Target, a GFA family protein from Gammaproteobacteria (possibly one domain of it): MKQQAKCLCGKVSITVSGKPELSIVCNCTNCQRRTGSPFAAILYFPDNQVVAQSGETKSYQFRVESGNTNTTFFCPDCGSTVFFRVDLFQGQTGIAAGCFNDPDIPMPAASAWTKSKYRWVQFPEDLLLLEKQVPSHTSV
Starting binder, a nanobody: QVQLQESGGGLVQPGGSLRLSCAASGDTSSIQALGWYRQSPGKQRELVATIINGAGTDHVYSVKGRFTISRENAKNAWYLQMNSLKPEDTGVYYCHAASLSSGYSWGQGTQVTVSS

Structure prediction before any mutation:
Amino acid sequence: MKQQAKCLCGKVSITVSGKPELSIVCNCTNCQRRTGSPFAAILYFPDNQVVAQSGETKSYQFRVESGNTNTTFFCPDCGSTVFFRVDLFQGQTGIAAGCFNDPDIPMPAASAWTKSKYRWVQFPEDLLLLEKQVPSHTSV
Amino acid sequence: QVQLQESGGGLVQPGGSLRLSCAASGDTSSIQALGWYRQSPGKQRELVATIINGAGTDHVYSVKGRFTISRENAKNAWYLQMNSLKPEDTGVYYCHAASLSSGYSWGQGTQVTVSS
């Protein structure tokens, strides 16, 4: 099974095969500022499941609170961040879940950083809620 | 779908230990996170410990240092080792799994009672 994620204008795309390793939501303030949204929804795939990538990207690198580096890749024409890599997860690619435009993407395993969750946001009752980041893996 | 069954609960004296087991069946390859919750009398269900998938390594979180979660993939099972038990640890313990395709699953719960 192949799925494609695209930036707003369609010039940047990334195609994956198979299941993601993890589906997750992050409420940290960096994710809120980066997306302009109350939270970020992310799918992580092993790099060997990335089967195509098209379009020129620019990147922005920053250090998160854990000390790890996050590198975002965005379309220089429309500004959409489509995918990213973090030092902590060598060998994996994170993809913005919204860029798939698919309401049937895998349900999240957890909602991280609920300390900074917008008050009106509600997640499914049985979703794992973490006050802070996913241990040793998700960085703010 | 994923089905979960707990075992290992019971009555134990303060300072004792118990090991809870959760057996998973069904679409176990789709599990992206698993763990243990508990519900004490008069309280809301709360997370005790979890393992979340990541890059070929498990990411382990436990709320209390006296409790350790572990996973045995060959048996589709995970465990909660509870040491130095206290009366406030009394409650119903539930195993939980998050599936990529079928959402969230709970076991039926196993009672743990810590009393002298």
């Amino acid at each position: 099974m192949k799925q494609q994620a695209k930036c707003l204008c369609g010039k940047v795309s990334i195609t994956v095969s198979g299941k993601p390793e993890l589906s997750i939501v992050c409420n940290c303030t960096n994710c809120q500022r980066r997306t302009g949204s109350p939270f970020a929804a992310i799918l992580y795939f092993p790099d060997n499941q990335v089967v195509a990538q098209s379009g020129e990207t620019k990147s922005y690198q920053f250090r998160v609170e854990s000390g790890n580096t996050n590198t975002t890749f965005f379309c220089p024409d429309c500004g959409s961040t489509v995918f990213f890599r973090v030092d902590l997860f060598q060998g994996q690619t994170g993809i913005a879940a919204g860029c798939f435009n698919d309401p049937d993407i895998p349900m999240p395993a957890a909602s991280a950083w609920t300390k900074s969750k917008y008050r009106w946001v509600q997640f499914p009752e049985d979703l794992l809620l973490l006050e802070k980041q996913v241990p040793s893996h998700t960085s703010v | 779908q994923v089905q979960l069954q707990e075992s290992g609960g019971g009555l134990v004296q303060p300072g004792g230990s118990l090991r809870l087991s959760c057996a998973a069946s069904g679409d176990t390859s789709s599990i992206q996170a698993l763990g243990w919750y508990r519900q004490s009398p008069g309280k809301q269900r709360e997370l005790v410990a979890t393992i979340i998938n990541g890059a070929g390594t498990d990411h382990v979180y436990s709320v209390k240092g006296r409790f350790t979660i572990s996973r045995e993939n060959a048996k589709n099972a995970w465990y909660l080792q509870m040491n130095s038990l206290k009366p406030e640890d009394t409650g119903v313990y539930y195993c939980h799994a998050a599936s990529l395709s079928s959402g969230y699953s709970w076991g039926q719960g196993t009672q743990v009672t810590v009393s002298s």

Residues are numbered sequentially along each chain, not by an antibody scheme. Every structure and every binding effect described here is computed; none has been measured in a laboratory.

The site on the target combines strand residues, among them E21, L22, S23 and Q92, with loops that contribute K19, F89, P106 to A109, D126 to L128, V134 and P135. It is largely greasy, with acids at E21 and D126 and a base at K19. In the starting binder, CDR1 contributes Q32, whose side chain hydrogen-bonds to the backbone of the target's S23 and M107. CDR2 lays I52 against L22, L128 and V134, while N53 meets E21 and A55 meets Q92. CDR3 brings L100 to K19 and P106, and Y104 to M107, D126 and L127. This binder is the first template, the design to which each candidate is compared until another replaces it.

### Candidate 1: positions 52 and 54

The changes are I to L at position 52 and G to Q at position 54, both in CDR2. I52 rests on the target's L22, L128 and V134; G54, having no side chain, only comes near E21 and Q92. The pair is predicted to leave binding about unchanged, so the template stays. Q54 reaches L22 and F89 and hydrogen-bonds to Q92, but the binder settles differently, and Q32 and H59 each lose a hydrogen bond to the target's backbone. These gains and losses may roughly cancel.

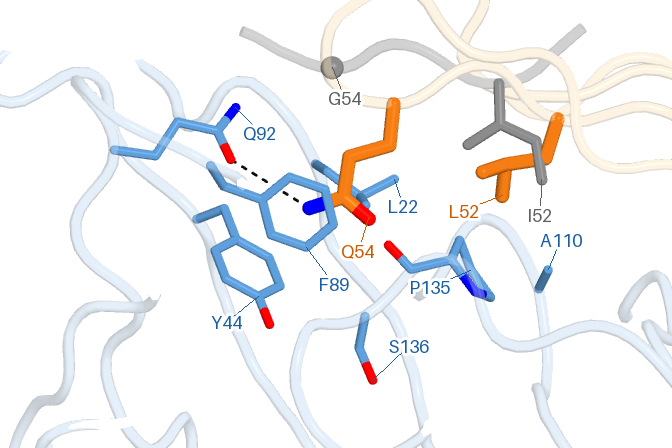
I to L at position 52 and G to Q at position 54, with the old side chains gray, the new ones orange and target residues including L22, F89 and Q92 blue. Here and below, any dashes link polar atoms that lie close in one sampled model; the text goes by what most predictions agree on, which may be fewer bonds.

### Candidate 2: positions 32 and 52

Here Q becomes N at position 32 in CDR1, and I becomes L at position 52. Q32 bonds to the backbone of S23 and M107 and touches A109; I52 has the same three greasy neighbors as before. This candidate is predicted to impair binding, and the template is kept. N32 bonds only to the backbone of E21, and L52 keeps only V134. The shorter amide probably cannot span the distance that Q32 does, though the change at 52 may share the blame.

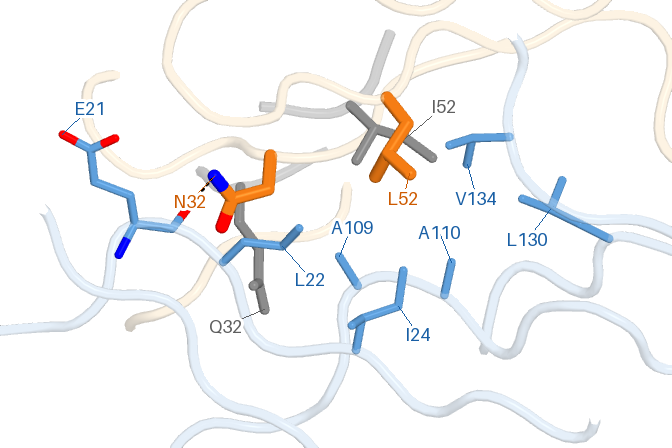
Q to N at position 32 and I to L at position 52, near target residues E21, L22, A109 and V134.

### Candidate 3: positions 29 and 103

Two small residues become aromatic: S to Y at position 29 in CDR1 and G to Y at position 103 in CDR3. S29 sits near the target's K19 and G103 near M107, neither with a firm contact. Binding is predicted to be impaired, and the template does not change. Neither tyrosine finds a lasting partner on the target, so the added bulk appears to earn nothing, but the contacts do not show why it costs anything.

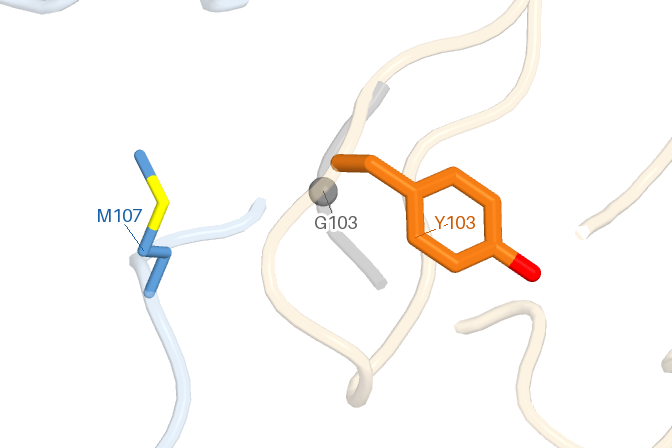
G to Y at position 103, near target residue M107.

### Candidate 4: positions 50 and 56

In CDR2, T becomes E at position 50 and G becomes R at position 56. T50 lies against the target's L128, while G56 only approaches E21. The combination is predicted to impair binding severely, leaving the template in place. The model does not place this variant reliably, so no new contacts can be read. One plausible reason is that a charged acid suits the greasy neighborhood of L128 poorly.

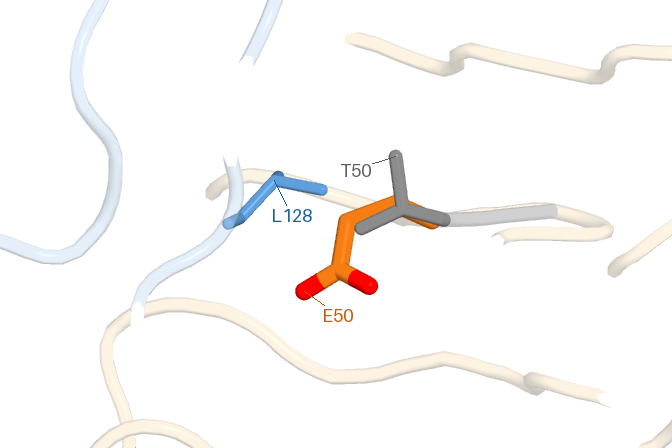
T to E at position 50, near target residue L128.

### Candidate 5: positions 53 and 104

The changes are N to D at position 53 in CDR2 and Y to W at position 104 in CDR3. N53 touches the target's E21. Y104 covers M107, D126 and L127, and its side chain bonds to the backbone of P108. Together they are predicted to impair binding by a wide margin, and the template stands. W104 keeps all the tyrosine's contacts and adds P124, whereas D53 loses E21 and only grazes L22. Repulsion between D53 and the acid E21 is a likely contributor, although the two changes were not tested apart.

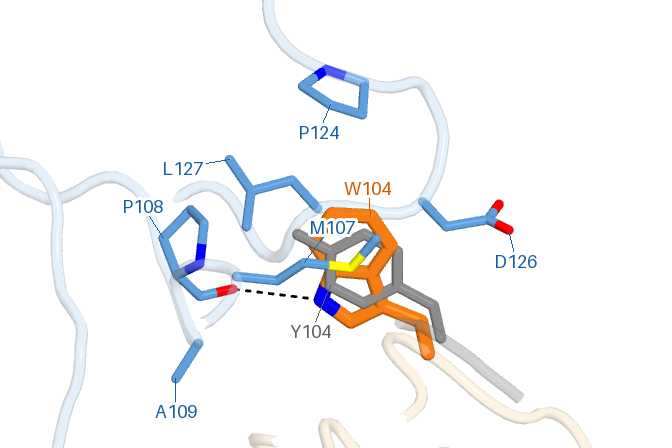
Y to W at position 104, among target residues M107, P108, P124, D126 and L127.

### Candidate 6: positions 30 and 104

S becomes G at position 30 in CDR1, where the serine has no lasting contact, and Y becomes E at position 104, the aromatic residue resting on M107, D126 and L127. A large loss of binding is predicted, and the template is retained. The variant has no dependable placement from which to read contacts. An acid close to the target's D126 would be expected to meet repulsion, which may explain much of the loss.

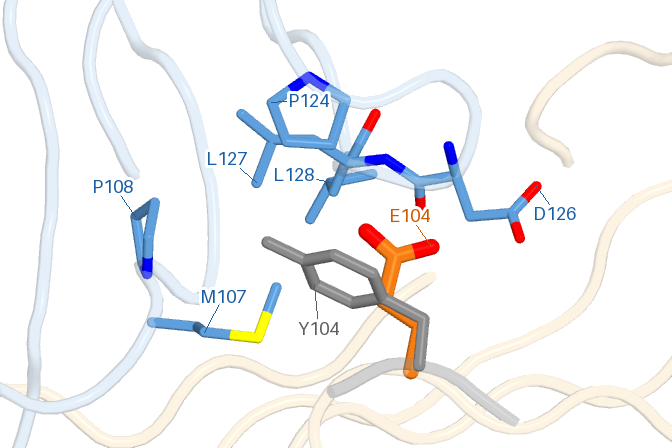
Y to E at position 104, with the variant laid onto the earlier design's pose near target residues M107, D126 and L127.

### Candidate 7: positions 32, 59 and 100

Three contact residues change: Q to L at position 32, H to S at position 59 and L to V at position 100. Q32 holds the backbone of S23 and M107, H59 touches F89 and bonds to the backbone of P135, and L100 lies on K19 and P106. The trio is predicted to impair binding severely, so the template carries on. Its placement is again too uncertain to show new contacts. Leucine cannot form the hydrogen bonds that Q32 makes, which is one probable cause among three changes.

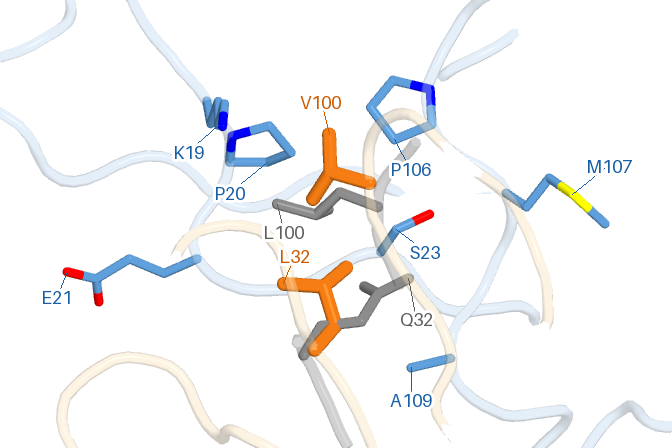
Q to L at position 32 and L to V at position 100, near target residues K19, S23, P106 and M107.

### Candidate 8: positions 52 and 55

I becomes L at position 52, and A becomes L at position 55, also in CDR2. I52 sits on L22, L128 and V134; the small A55 reaches only Q92. This pair is predicted to improve binding and becomes the new template. L52 now touches L22, A110 and V134, while L55 spreads over E21, P46, G91 and Q92, and its backbone bonds to E21. The larger greasy side chain at 55 probably buries more of the target's surface, though the pair does not isolate its share.

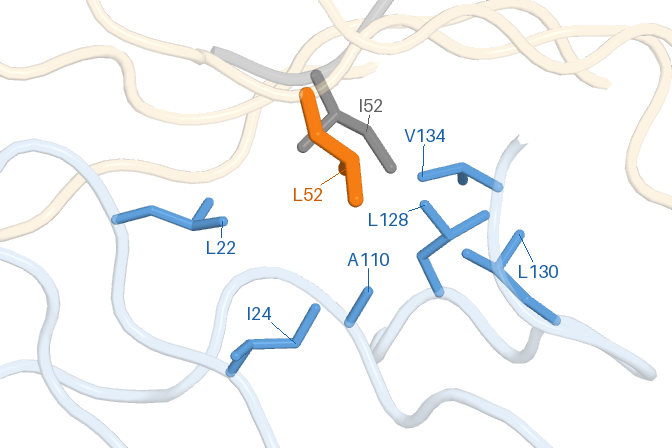
I to L at position 52, among target residues L22, A110, L128 and V134.

### Candidate 9: positions 56 and 58

Both changes are to asparagine in CDR2: G to N at position 56 and D to N at position 58. G56 has no lasting contact, and D58 only skirts the target's S136, H137 and T138. Binding is predicted to stay about the same, so the template is not replaced. Neither asparagine gains a steady contact. The backbone bond to E21 passes from L55 to G54, which may help to keep the balance.

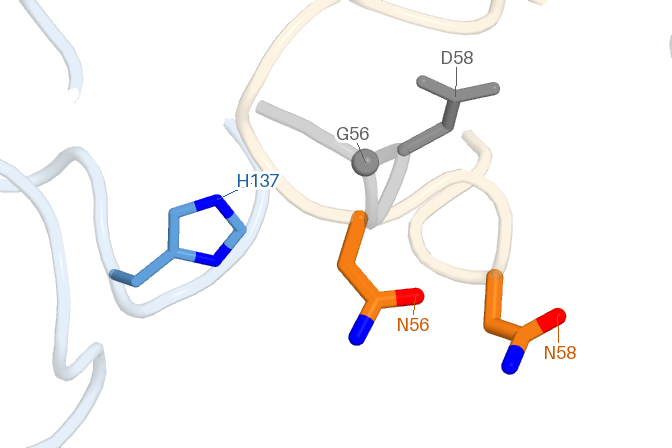
G to N at position 56 and D to N at position 58, with the old binder laid onto the new pose near target residue H137.

### Candidate 10: positions 58 and 103

D becomes K at position 58, reversing the charge beside S136 to T138, and G becomes N at position 103, close to M107. The candidate is predicted to impair binding, and the template remains. K58 reaches V140, but N103 finds nothing lasting, and both N53 and L55 lose their contacts with E21. Those losses may outweigh the single gain.

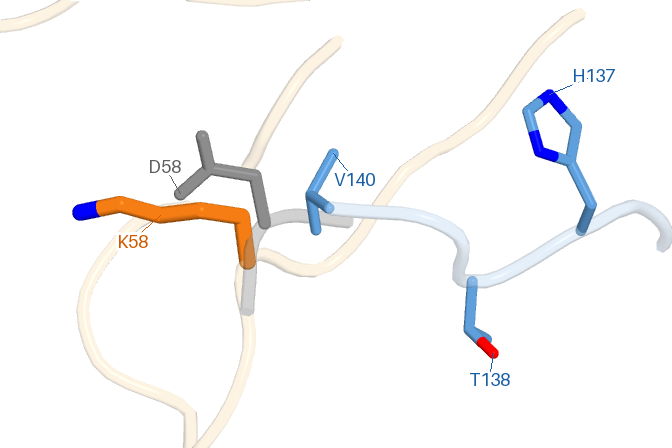
D to K at position 58, near target residues H137, T138 and V140.

### Candidate 11: positions 32 and 103

Q becomes M at position 32, where the glutamine bonds to the backbone of S23 and M107 and touches A109. G becomes V at position 103, near M107. The result is predicted to impair binding, and the template is unchanged. M32 lies against L22, S23 and A109, while V103 has no steady contact. Methionine fills the space but lacks the amide's hydrogen bonds, a likely part of the cost.

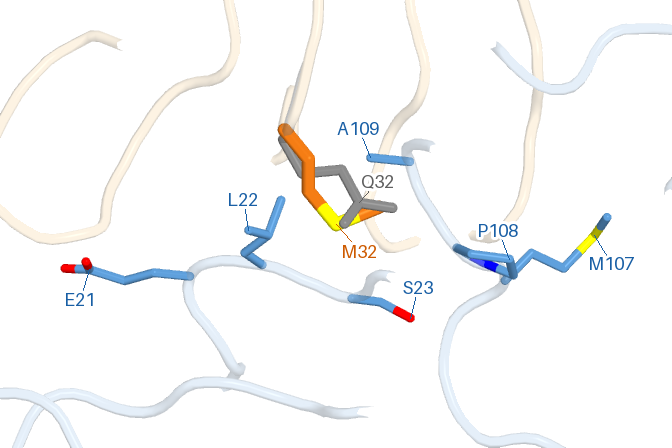
Q to M at position 32, among target residues L22, S23, M107 and A109.

### Candidate 12: positions 54 and 100

The changes are G to D at position 54, near E21 and Q92, and L to Y at position 100, where the leucine lies on K19, P20 and P106. Binding is predicted to be impaired by a large margin; the template holds. No trustworthy placement is available for either new side chain. D54 would put a negative charge near the acid E21, a plausible source of trouble, but the part played by Y100 is unknown.

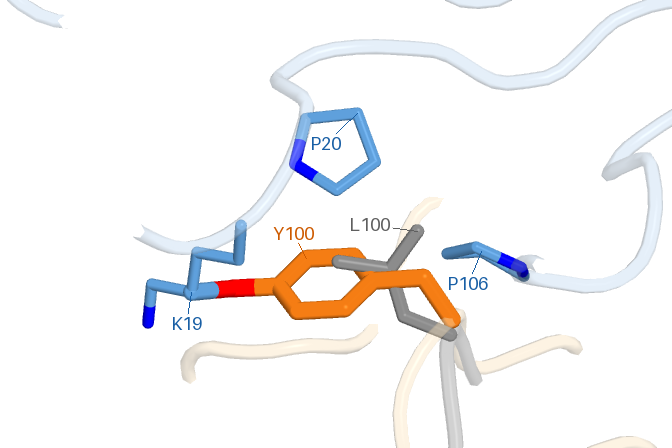
L to Y at position 100, near target residues K19, P20 and P106.

### Candidate 13: positions 34, 96 and 101

L becomes M at position 34 in CDR1, and in CDR3 H becomes Y at position 96 and S becomes Y at position 101. L34 and S101 have no lasting contact with the target; the side chain of H96 bonds to the backbone of D126. The three together are predicted to improve binding, and they form the new template. Y96 bonds to the backbone of D126 and L128 and also rests on L128, while Y101 reaches K19 and P106. M34 still touches nothing on the target. The added aromatic surface in CDR3 probably helps, but no single change can be credited.

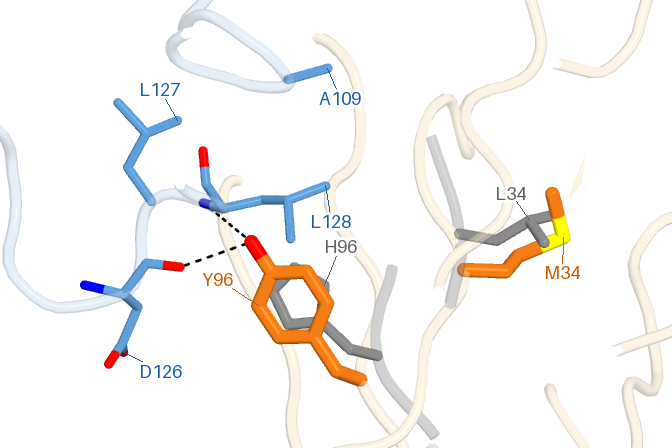
L to M at position 34 and H to Y at position 96, near target residues D126, L127 and L128.

### Candidate 14: positions 52 and 54

L returns to I at position 52, and G becomes I at position 54. L52 touches L22 in this template, and G54 merely nears E21. The pair is predicted to improve binding and is carried forward as the template. I54 covers E21, L22, Y44, F89 and Q92, and I52 touches L22 and L130. A greasy side chain where there was none probably fills space against L22, Y44 and F89, though I52 may contribute too.

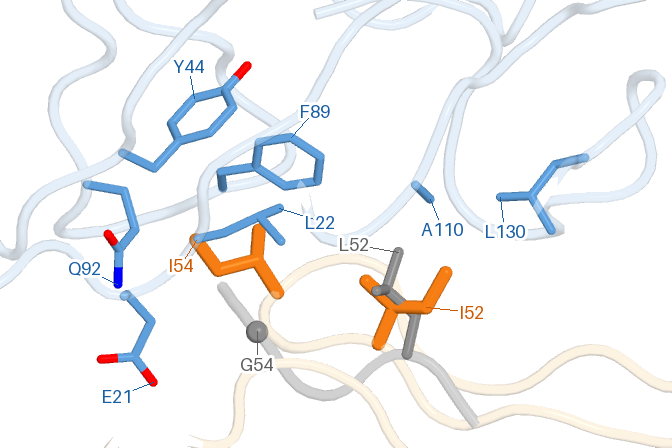
L to I at position 52 and G to I at position 54, among target residues E21, L22, Y44, F89, Q92 and L130.

### Candidate 15: positions 55, 58 and 103

L becomes I at position 55, D becomes G at position 58 and G becomes Q at position 103. L55 now lies on L22, I24 and F89, D58 touches Q133 and P135, and G103 comes near M107. Together they are predicted to impair binding greatly, so the template is kept. The binder shifts: I55 meets E21 and P46 instead, G58 loses its firm contacts, and Q103 adds none. Isoleucine is as greasy as leucine but branches differently, which may be why it does not fill the same space.

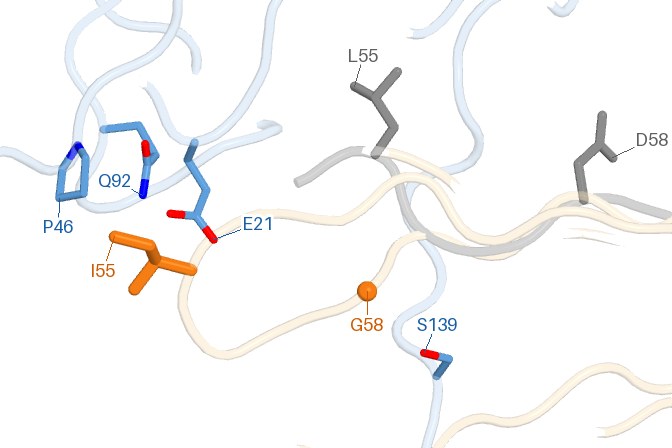
L to I at position 55 and D to G at position 58, with the old binder laid onto the new pose near target residues E21, P46 and S139.

### Candidate 16: positions 54, 55 and 96

These changes restore the starting residues: I to G at position 54, L to A at position 55 and Y to H at position 96. I54 covers E21, L22, Y44, F89 and Q92; L55 covers L22, I24 and F89; Y96 holds D126 and L128. A large impairment of binding is predicted, and the template survives. G54 has only glancing contacts, A55 keeps F89 and Q92, and H96 loses L128. Losing so much nonpolar surface at once is the probable cause.

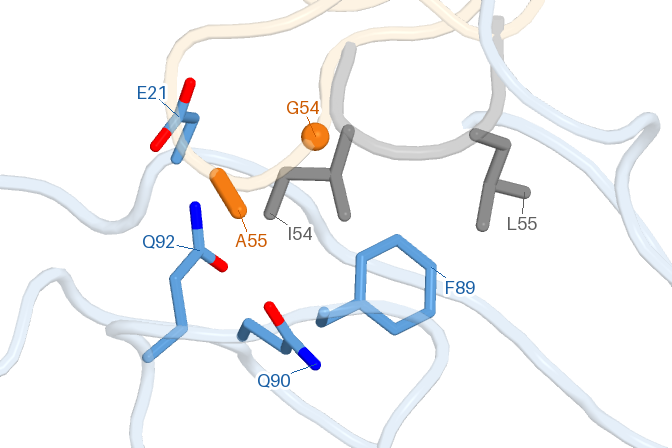
I to G at position 54 and L to A at position 55, with the old binder laid onto the new pose near target residues E21, F89 and Q92.

### Candidate 17: positions 54, 55 and 58

Three CDR2 residues change: I to T at position 54, L to V at position 55 and D to N at position 58. The first two cover the greasy patch around L22 and F89, and D58 touches Q133 and P135. The set is predicted to impair binding severely; the template does not move. T54 makes only light contacts, V55 turns to E21, P46 and Q92, and N58 has no steady partner. Smaller side chains at 54 and 55 probably leave the patch underfilled.

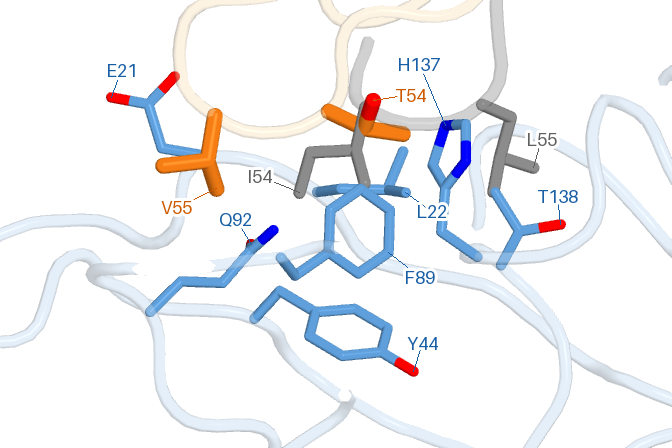
I to T at position 54 and L to V at position 55, with the old binder laid onto the new pose near target residues E21, L22, Y44, F89 and Q92.

### Candidate 18: positions 52, 53 and 54

I becomes L at positions 52 and 54, and N becomes E at position 53. I52 touches L22 and L130, N53 bonds through its side chain to the backbone of E21, and I54 covers the patch from E21 to Q92. The candidate is predicted to impair binding, and the template is retained. L54 keeps every contact of I54, but L52 moves to L128, and E53 sits close to E21. Repulsion between these two acids is the likeliest reason.

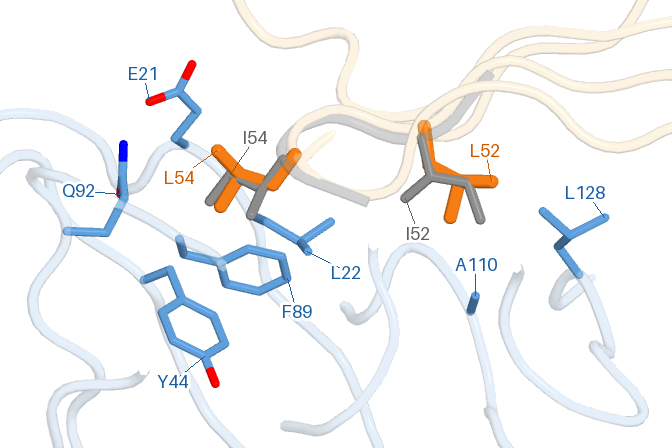
I to L at positions 52 and 54, among target residues E21, L22, Y44, F89, Q92 and L128.

### What this target wants from a binder

The best design overall is candidate 14, predicted to improve binding by a large margin over the starting binder: QVQLQESGGGLVQPGGSLRLSCAASGDTSSIQAMGWYRQSPGKQRELVATIINILGTDHVYSVKGRFTISRENAKNAWYLQMNSLKPEDTGVYYCYAASLYSGYSWGQGTQVTVSS

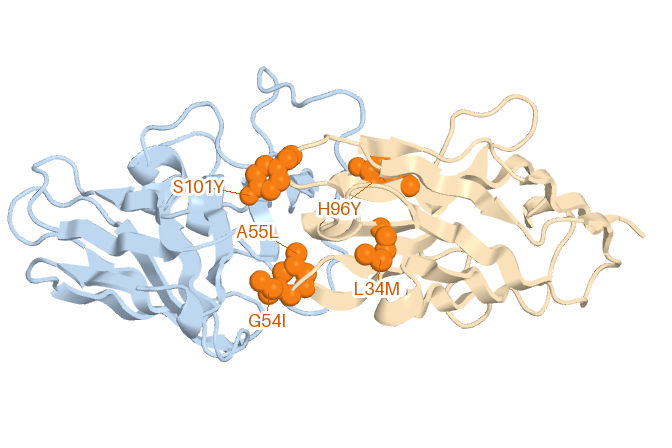
The whole final complex, with the target pale blue, the binder pale orange and the side chains that differ from the start shown as orange spheres.

It differs from the starting binder by M34, I54, L55, Y96 and Y101. Every candidate combined at least two changes, so these lessons concern patterns, not proven single effects.

The predictions favor a greasy CDR2 tip. Position 54 appears to want a sizable nonpolar side chain against the target's L22, Y44 and F89: isoleucine serves in the best design, leucine can make the same contacts, and glycine, threonine and aspartate appear only in weaker company. Position 55 favors leucine over alanine, valine or isoleucine. Position 52 accepts either isoleucine or leucine, with no clear preference.

Near E21, neutral N53 is the safer choice, since both acids tried there accompany losses. At position 58, asparagine was once neutral, but no replacement for aspartate brought a gain.

In CDR1, Q32 deserves to be kept for its hydrogen bonds to the target's backbone; asparagine, leucine and methionine all came with impaired binding. In CDR3, the predictions favor aromatic residues at 96, 101 and 104, and leucine at 100. An acid at 104, near D126, looks especially unwise, while the case against tryptophan there is uncertain. Glycine at 103 is best left alone, as none of its replacements gained a firm contact or came with an improvement.